The target is reactive intermediate/imine deaminase.

Target sequence: MKKVIITEQAPAPIGPYNQAILSGNTLYASGQIALDPKTMQVVEGTIQEETQQVMENMKAVLAAAEMTFEHVVKSTIFITDMQQFTAINEVYGTYFDEKTAPARETVQVAGLPRGVRVEISMIAVK

Starting minibinder: SAKALYKEALNVMKEIRRISAALHKEGKAKFPKYFNELMEERAAKDLSKKEEEKLKEKYYRKILKALKKLLKEARATGGGAGAAAASR

Predicted complex (target, then binder):
């Protein structure tokens, strides 16, 4: 049983994907980048501001499925520069309780959509 | 807590960005300055978890204080910015 999750509070899809798919009680959320959902422009700012927008977009997707970050069981963080990891991680960490934070991987990649510096993908279970 | 201070600083920066591009540009210069100072001091010391938390609180308060000053300035100028207020 597969349900498409849609919200205006996260960036609209810009290609052949959905914001998230709910299969049973498991949410598979698309990777988020720092698009402002109102303007559909990349938020120009510090890496901290960029990461904040990514997490706020993910928060909106989770909320559309009636979930919170406490339902997240896996996060994947894609970055273009490992030297920025600590700054990204400090922002990311404000959204989780350390005791219940999800499994995670962080991978440096050659490039990301729109030339952004960070993209985060999540799986959540209710 | 350091986490709460940092989250508040990020939210203040977001509000400055919404109101004033010029003051947001100033904030973009200040935020990395204090964050980098924190990272340098943290790397130079062998800190317990509690000591690290206090060090983070110290620097995140500095960031937050600097950004709140910019937000106050942004609100004072942004509140009047809709008119040809120059030279009146």
């Amino acid at each position: 049983m597969k349900k498409v999750i849609i919200t205006e509070q996260a960036p609209a899809p810009i290609g052949p994907y959905n914001q998230a798919i709910l299969s049973g009680n498991t949410l598979y959320a698309s990777g988020q980048i720092a698009l402002d959902p109102k303007t559909m422009q990349v938020v120009e700012g510090t890496i901290q501001e960029e990461t904040q927008q990514v997490m706020e977009n993910m928060k909106a997707v989770l909320a559309a499925a009636e979930m919170t970050f406490e339902h997240v069981v896996k996060s994947t963080i894609f970055i273009t520069d490992m030297q920025q990891f600590t700054a990204i991680n400090e922002v990311y960490g404000t959204y989780f309780d350390e005791k219940t934070a999800p499994a995670r991987e962080t991978v440096q990649v050659a490039g990301l959509p729109r030339g952004v510096r960070v993209e985060i993908s999540m799986i959540a279970v209710k | 807590s350091a986490k709460a201070l940092y989250k508040e600083a990020l939210n203040v920066m977001k509000e400055i960005r919404r109101i004033s591009a010029a003051l947001h540009k100033e904030g973009k210069a200040k935020f990395p300055k204090y964050f980098n100072e924190l990272m340098e001091e943290r790397a130079a010391k062998d800190l317990s978890k509690k000591e690290e938390e206090k060090l983070k609180e110290k620097y995140y308060r500095k960031i937050l204080k600097a950004l709140k000053k910019l937000l106050k300035e942004a609100r004072a100028t942004g509140g009047g910015a809709g008119a040809a207020a120059a030279s009146r």

Every structure and binding outcome here is predicted by computation, and none has been measured.

The first candidate makes the substitutions K7H/K56R in the binder, where K7 rests against target T94 and K56 forms a salt bridge with target E90. It scores below the starting design, which is kept. No reliable complex is predicted, so the loss cannot be traced to either position.

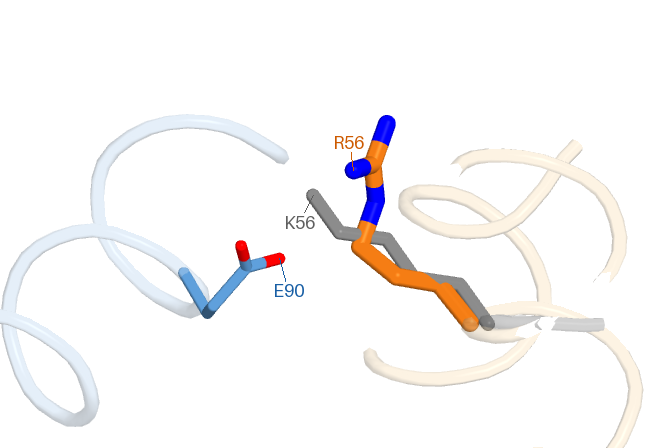
K56R near target E90, overlaid on the earlier design's pose, with the old side chain gray, the new one orange and the target blue. The close-ups each come from a single predicted structure, whose polar contacts are dashed; some don't hold up in repeat predictions, and the text doesn't count them.

R17K/K28M alters an arginine that touches target V43 and pairs with target E49, and a lysine lying against the target loop at G45 and T46. Predicted affinity is lower. The binder's placement is uncertain, though lysine may be too short to replace the arginine, and methionine removes a positive charge near an acidic surface.

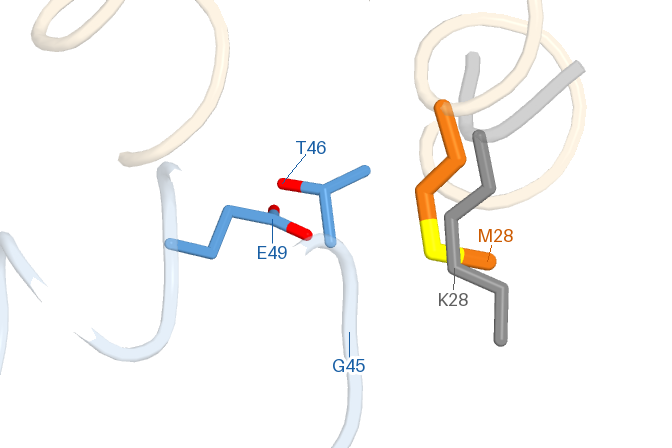
K28M with target G45, T46 and E49.

In the binder's first helix, L10 contacts target Q48 and V91, while N11 hydrogen-bonds to target Q52. The predicted effect of L10M/N11E is negative. There is no dependable pose to inspect, but an added carboxylate could be unwelcome near target E49.

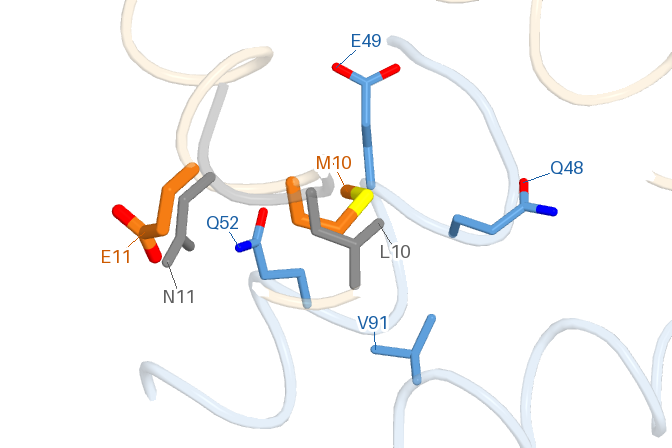
L10M/N11E overlaid on the earlier pose, with target Q48, E49, Q52 and V91.

M13N/F35Y replaces a methionine that leans on target E49 and a phenylalanine that covers target T86, A87 and E90. This candidate scores far above the start and becomes the best design so far. Binder N13 hydrogen-bonds to target E49, and Y35 keeps its ring against target A87 and E90 while adding a hydrogen bond to E90. Binder K14 also reaches target Q52. Giving the two carboxylates polar partners plausibly helps, although the credit cannot be divided between the substitutions.

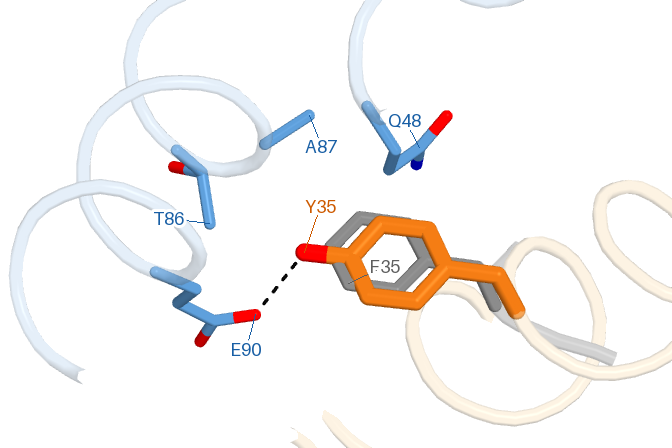
F35Y with target Q48, T86, A87 and E90.

Built on that design, K3H/K28T/K49H exchanges three binder lysines. K3 touches target T94 and bonds to the backbone of target F96, K28 meets the target loop, and K49 has no steady partner. Predicted affinity is much lower, and no convincing complex forms. Losing so much positive charge may be costly against this glutamate-rich site.

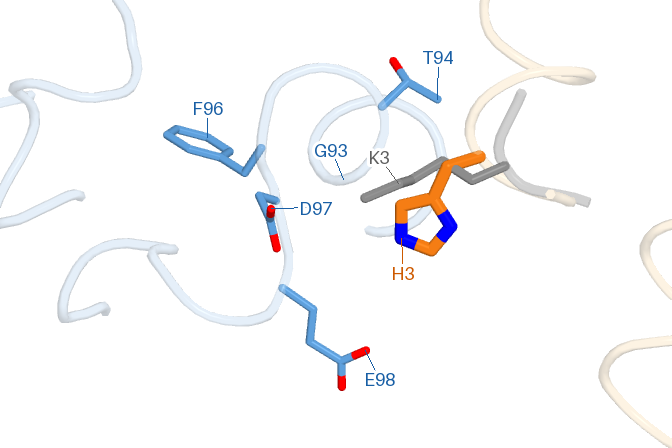
K3H overlaid on the earlier pose, near target G93, T94, F96 and E98.

K7R/N13M changes a lysine that touches target T94 and bonds to its backbone, along with the asparagine bonded to target E49. The pair is predicted to be deleterious. Binder R7 keeps the lysine's contacts and adds target Y95, but sits near the positive target K59. M13 touches target E49 without a hydrogen bond, and binder E52 approaches target E90. Either the like charges or the missing bond could be responsible.

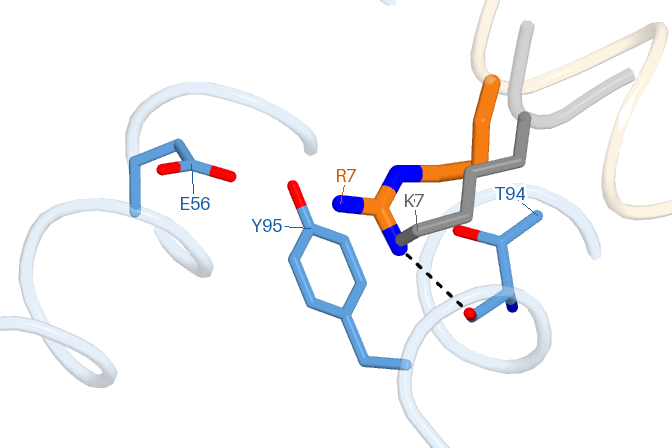
K7R with target E56, T94 and Y95.

Binder Y6 lies on target E90 and V91, and binder Y60 hydrogen-bonds to that same glutamate. Y6F/K49R/Y60W, which replaces both along with the unengaged binder K49, scores far below the best design so far. The binder cannot be placed with confidence, so loss of the Y60 hydroxyl is only one possible cause.

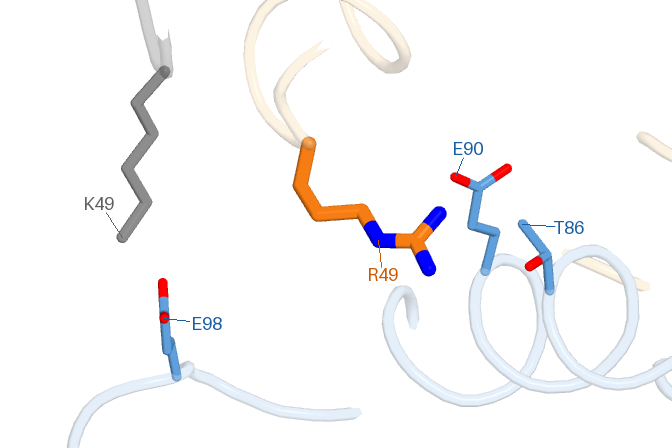
K49R overlaid on the earlier pose, with target T86, E90 and E98.

K7R now appears alone, replacing the lysine at target T94. Its predicted effect is negative. The arginine again reaches target Y95 and comes close to target K59, while binder Y35 loses its bond to target E90 amid other shifts. In this background, repulsion and rearrangement seem to outweigh the added packing.

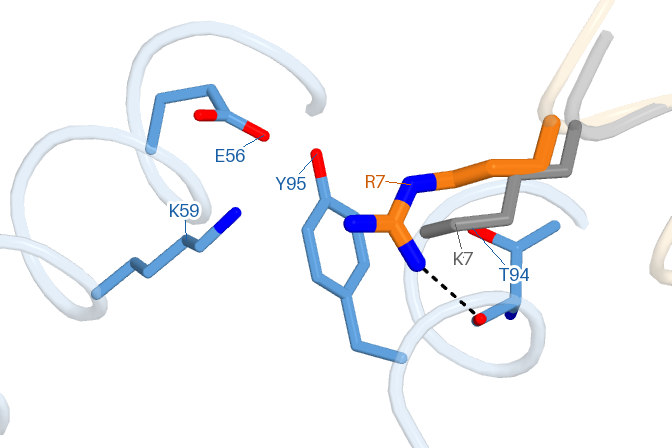
K7R with target E56, K59, T94 and Y95.

Y6L/K7R/N13M changes the binder residues facing target E90 and V91, T94, and E49, respectively. Predicted affinity is higher, and all three substitutions are carried forward. L6 fits against target E90, V91 and T94, and R7 contacts target T94 and Y95 without crowding target K59. Binder L10 gains contacts with target Q48 and Q52, and Y35 bonds to the backbone of target A87. Because K7R/N13M scores lower on the same parent, Y6L makes the difference here, perhaps because a smaller side chain lets the helix settle better.

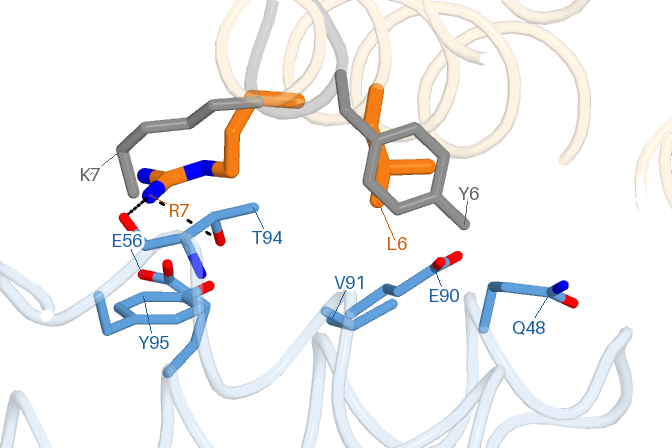
Y6L/K7R with target Q48, E56, E90, V91, T94 and Y95.

P32E replaces a proline in the binder's second helix that touches target T46. It is predicted to be beneficial and joins the best design so far. E32 keeps that contact, binder K28 and F31 now meet target T46 too, and binder K56 regains its salt bridge with target E90. Proline lacks the backbone hydrogen used in helical bonding, so the gain may come from a more regular helix more than from the new charge.

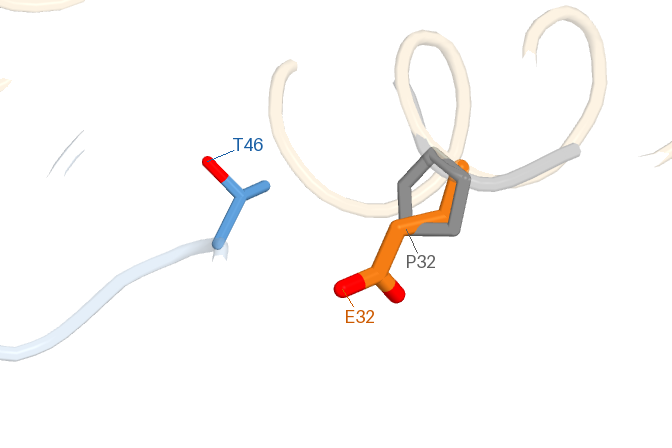
P32E with target T46.

L10F/N11H/H24R alters the leucine among target Q48, Q52 and V91, the asparagine bonded to target Q52, and a histidine bonded to target E49. The predicted effect is strongly negative. No trustworthy pose emerges to explain it, but all three replacements are larger and may overfill the middle of the interface.

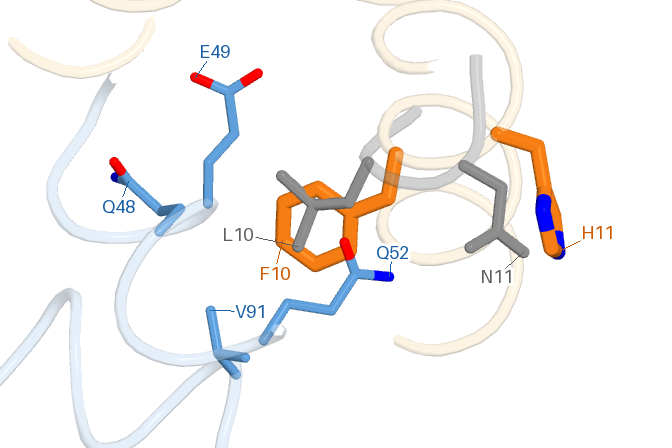
L10F/N11H with target Q48, E49, Q52 and V91.

In the best design so far, K3 bonds to the backbone of target G93 and F96, H24 bonds to target E49, and E32 touches target T46. K3Q/H24R/E32S scores far below it. Q3 loses the bond to target F96, R24 turns to target E44, and S32 only grazes target T46. Binder Y35 also lets go of its bond to target E90, so several losses probably add up.

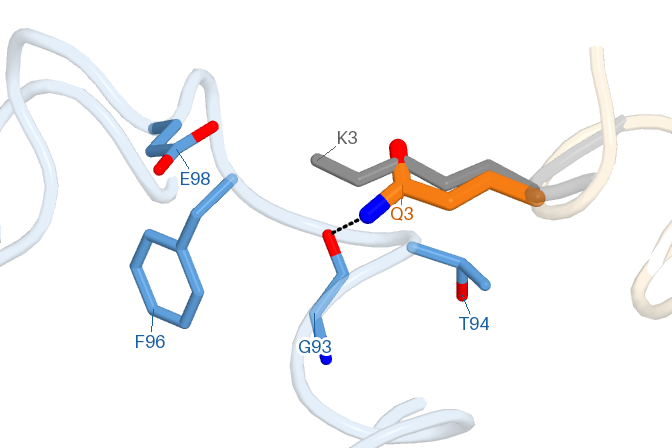
K3Q with target G93, T94, F96 and E98.

R7W/M13R/R17N replaces R7, which by now pairs with target E56 as well as contacting target T94 and Y95. It also changes M13, on target E49, and R17, on target V43 and E49. Predicted affinity is far lower. W7 preserves the packing but neither the salt bridge nor the hydrogen bond. R13 and N17 both engage target E49, while binder H24 loses it. The new salt bridge from R13 apparently cannot make up for the disrupted polar network.

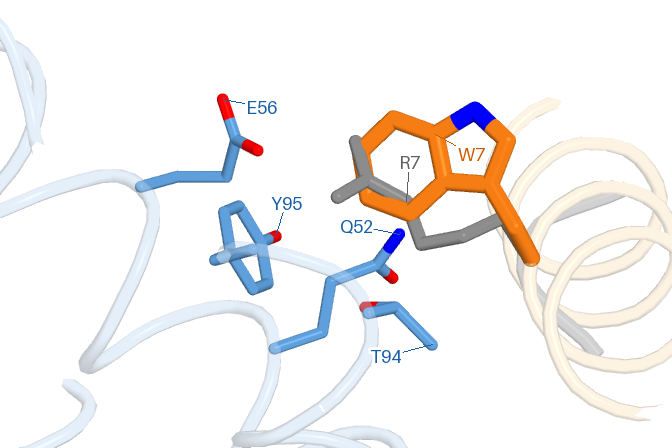
R7W with target Q52, E56, T94 and Y95.

K3S/K28H swaps the lysine bonded to target G93 and F96 and the lysine beside target G45 and T46. The pair is predicted to be about neutral and is not retained. S3 touches only target T94, H28 keeps both loop contacts, and binder R7 nears target K59. The backbone bonds made by K3 therefore look dispensable, at least in this combination.

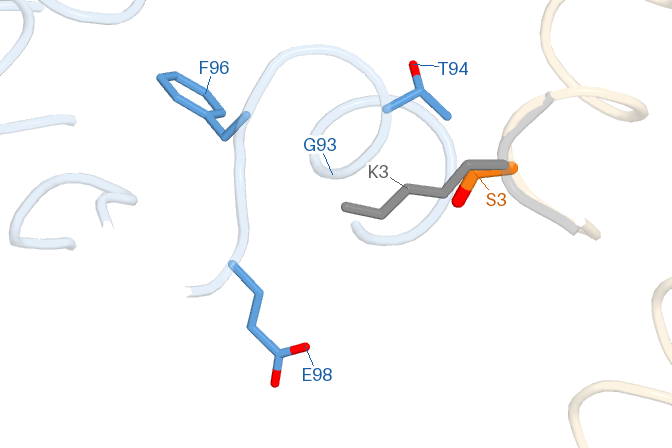
K3S with target G93, T94, F96 and E98.

K3Y/L6R changes binder K3 again, together with the leucine on target E90 and V91. It is predicted to be strongly deleterious. Y3 touches target T94 and R6 gains a salt bridge with target E90, yet binder R7 loses its packing on target T94 and Y95, and L10 leaves target V91. A long, charged residue at position 6 may unseat the first helix, though Y3 could contribute.

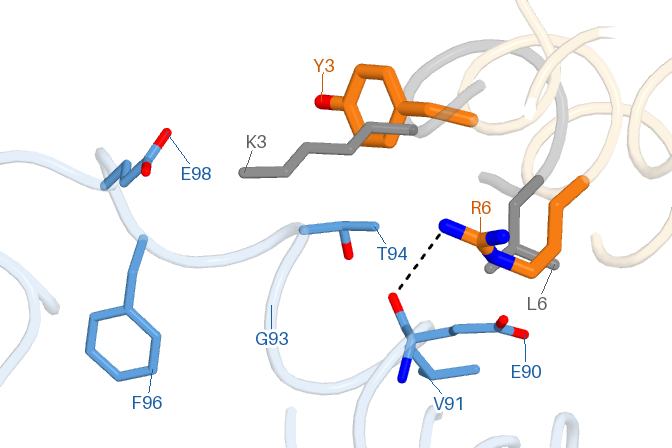
K3Y/L6R with target E90, V91, G93, T94, F96 and E98.

R7K/Y35E/K56R alters the arginine spanning target E56, T94 and Y95, the tyrosine bonded to target A87 and E90, and the lysine paired with target E90. The candidate scores below the best design so far. K7 retains only packing against target T94, and E35 scarcely reaches target Q48 and A87. R56 keeps the salt bridge, but binder Y60 loses its bond to target E90. Trading an aromatic ring for an acid near that glutamate is a likely part of the cost.

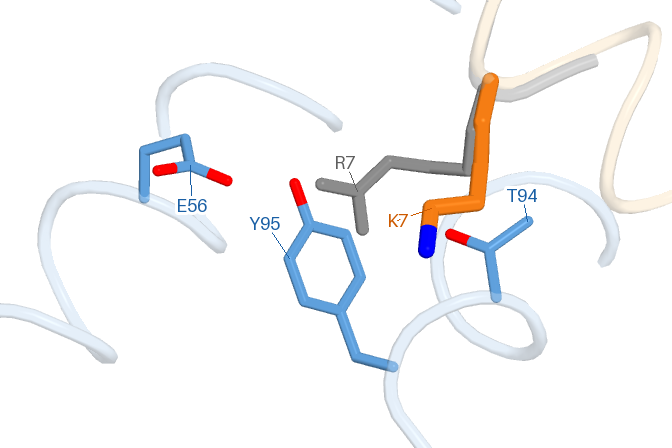
R7K with target E56, T94 and Y95.

The best design overall carries Y6L/K7R/P32E/F35Y relative to the start, with a confidently modelled interface and far higher predicted affinity.

Final sequence: SAKALLREALNVMKEIRRISAALHKEGKAKFEKYYNELMEERAAKDLSKKEEEKLKEKYYRKILKALKKLLKEARATGGGAGAAAASR

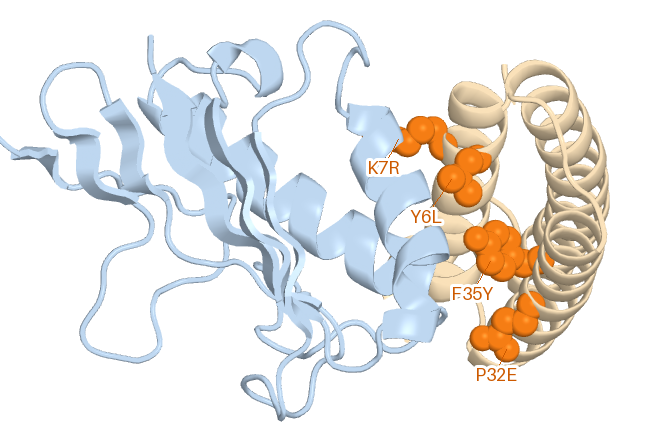
The final complex, with the target pale blue, the binder pale orange and side chains that differ from the start as orange spheres.

On the binder's first helix, the predictions favor medium-sized hydrophobic side chains, L6 and L10, over target V91, and a small polar N11 for target Q52. R7 can span target E56, T94 and Y95, but it appears in an improved design only alongside L6. With Y6, it sits near target K59 instead.

Two target glutamates organize much of the rest. Target E49 takes a salt bridge from binder R17, a hydrogen bond from H24 and packing from M13. Target E90 takes hydrogen bonds from binder Y35 and Y60, and salt bridges from binder R42 and K56. Binder K28, F31 and E32 cover the loop around target T46, with glutamate favored over proline at position 32. Binder positions 3 and 28 tolerate the serine and histidine pair.

The predictions disfavor combinations that enlarge binder positions 10, 11 and 24, strip several positive charges, put arginine at position 6, or remove the tyrosines bonded to target E90. They also give little reason to add a salt bridge at the expense of neighboring contacts.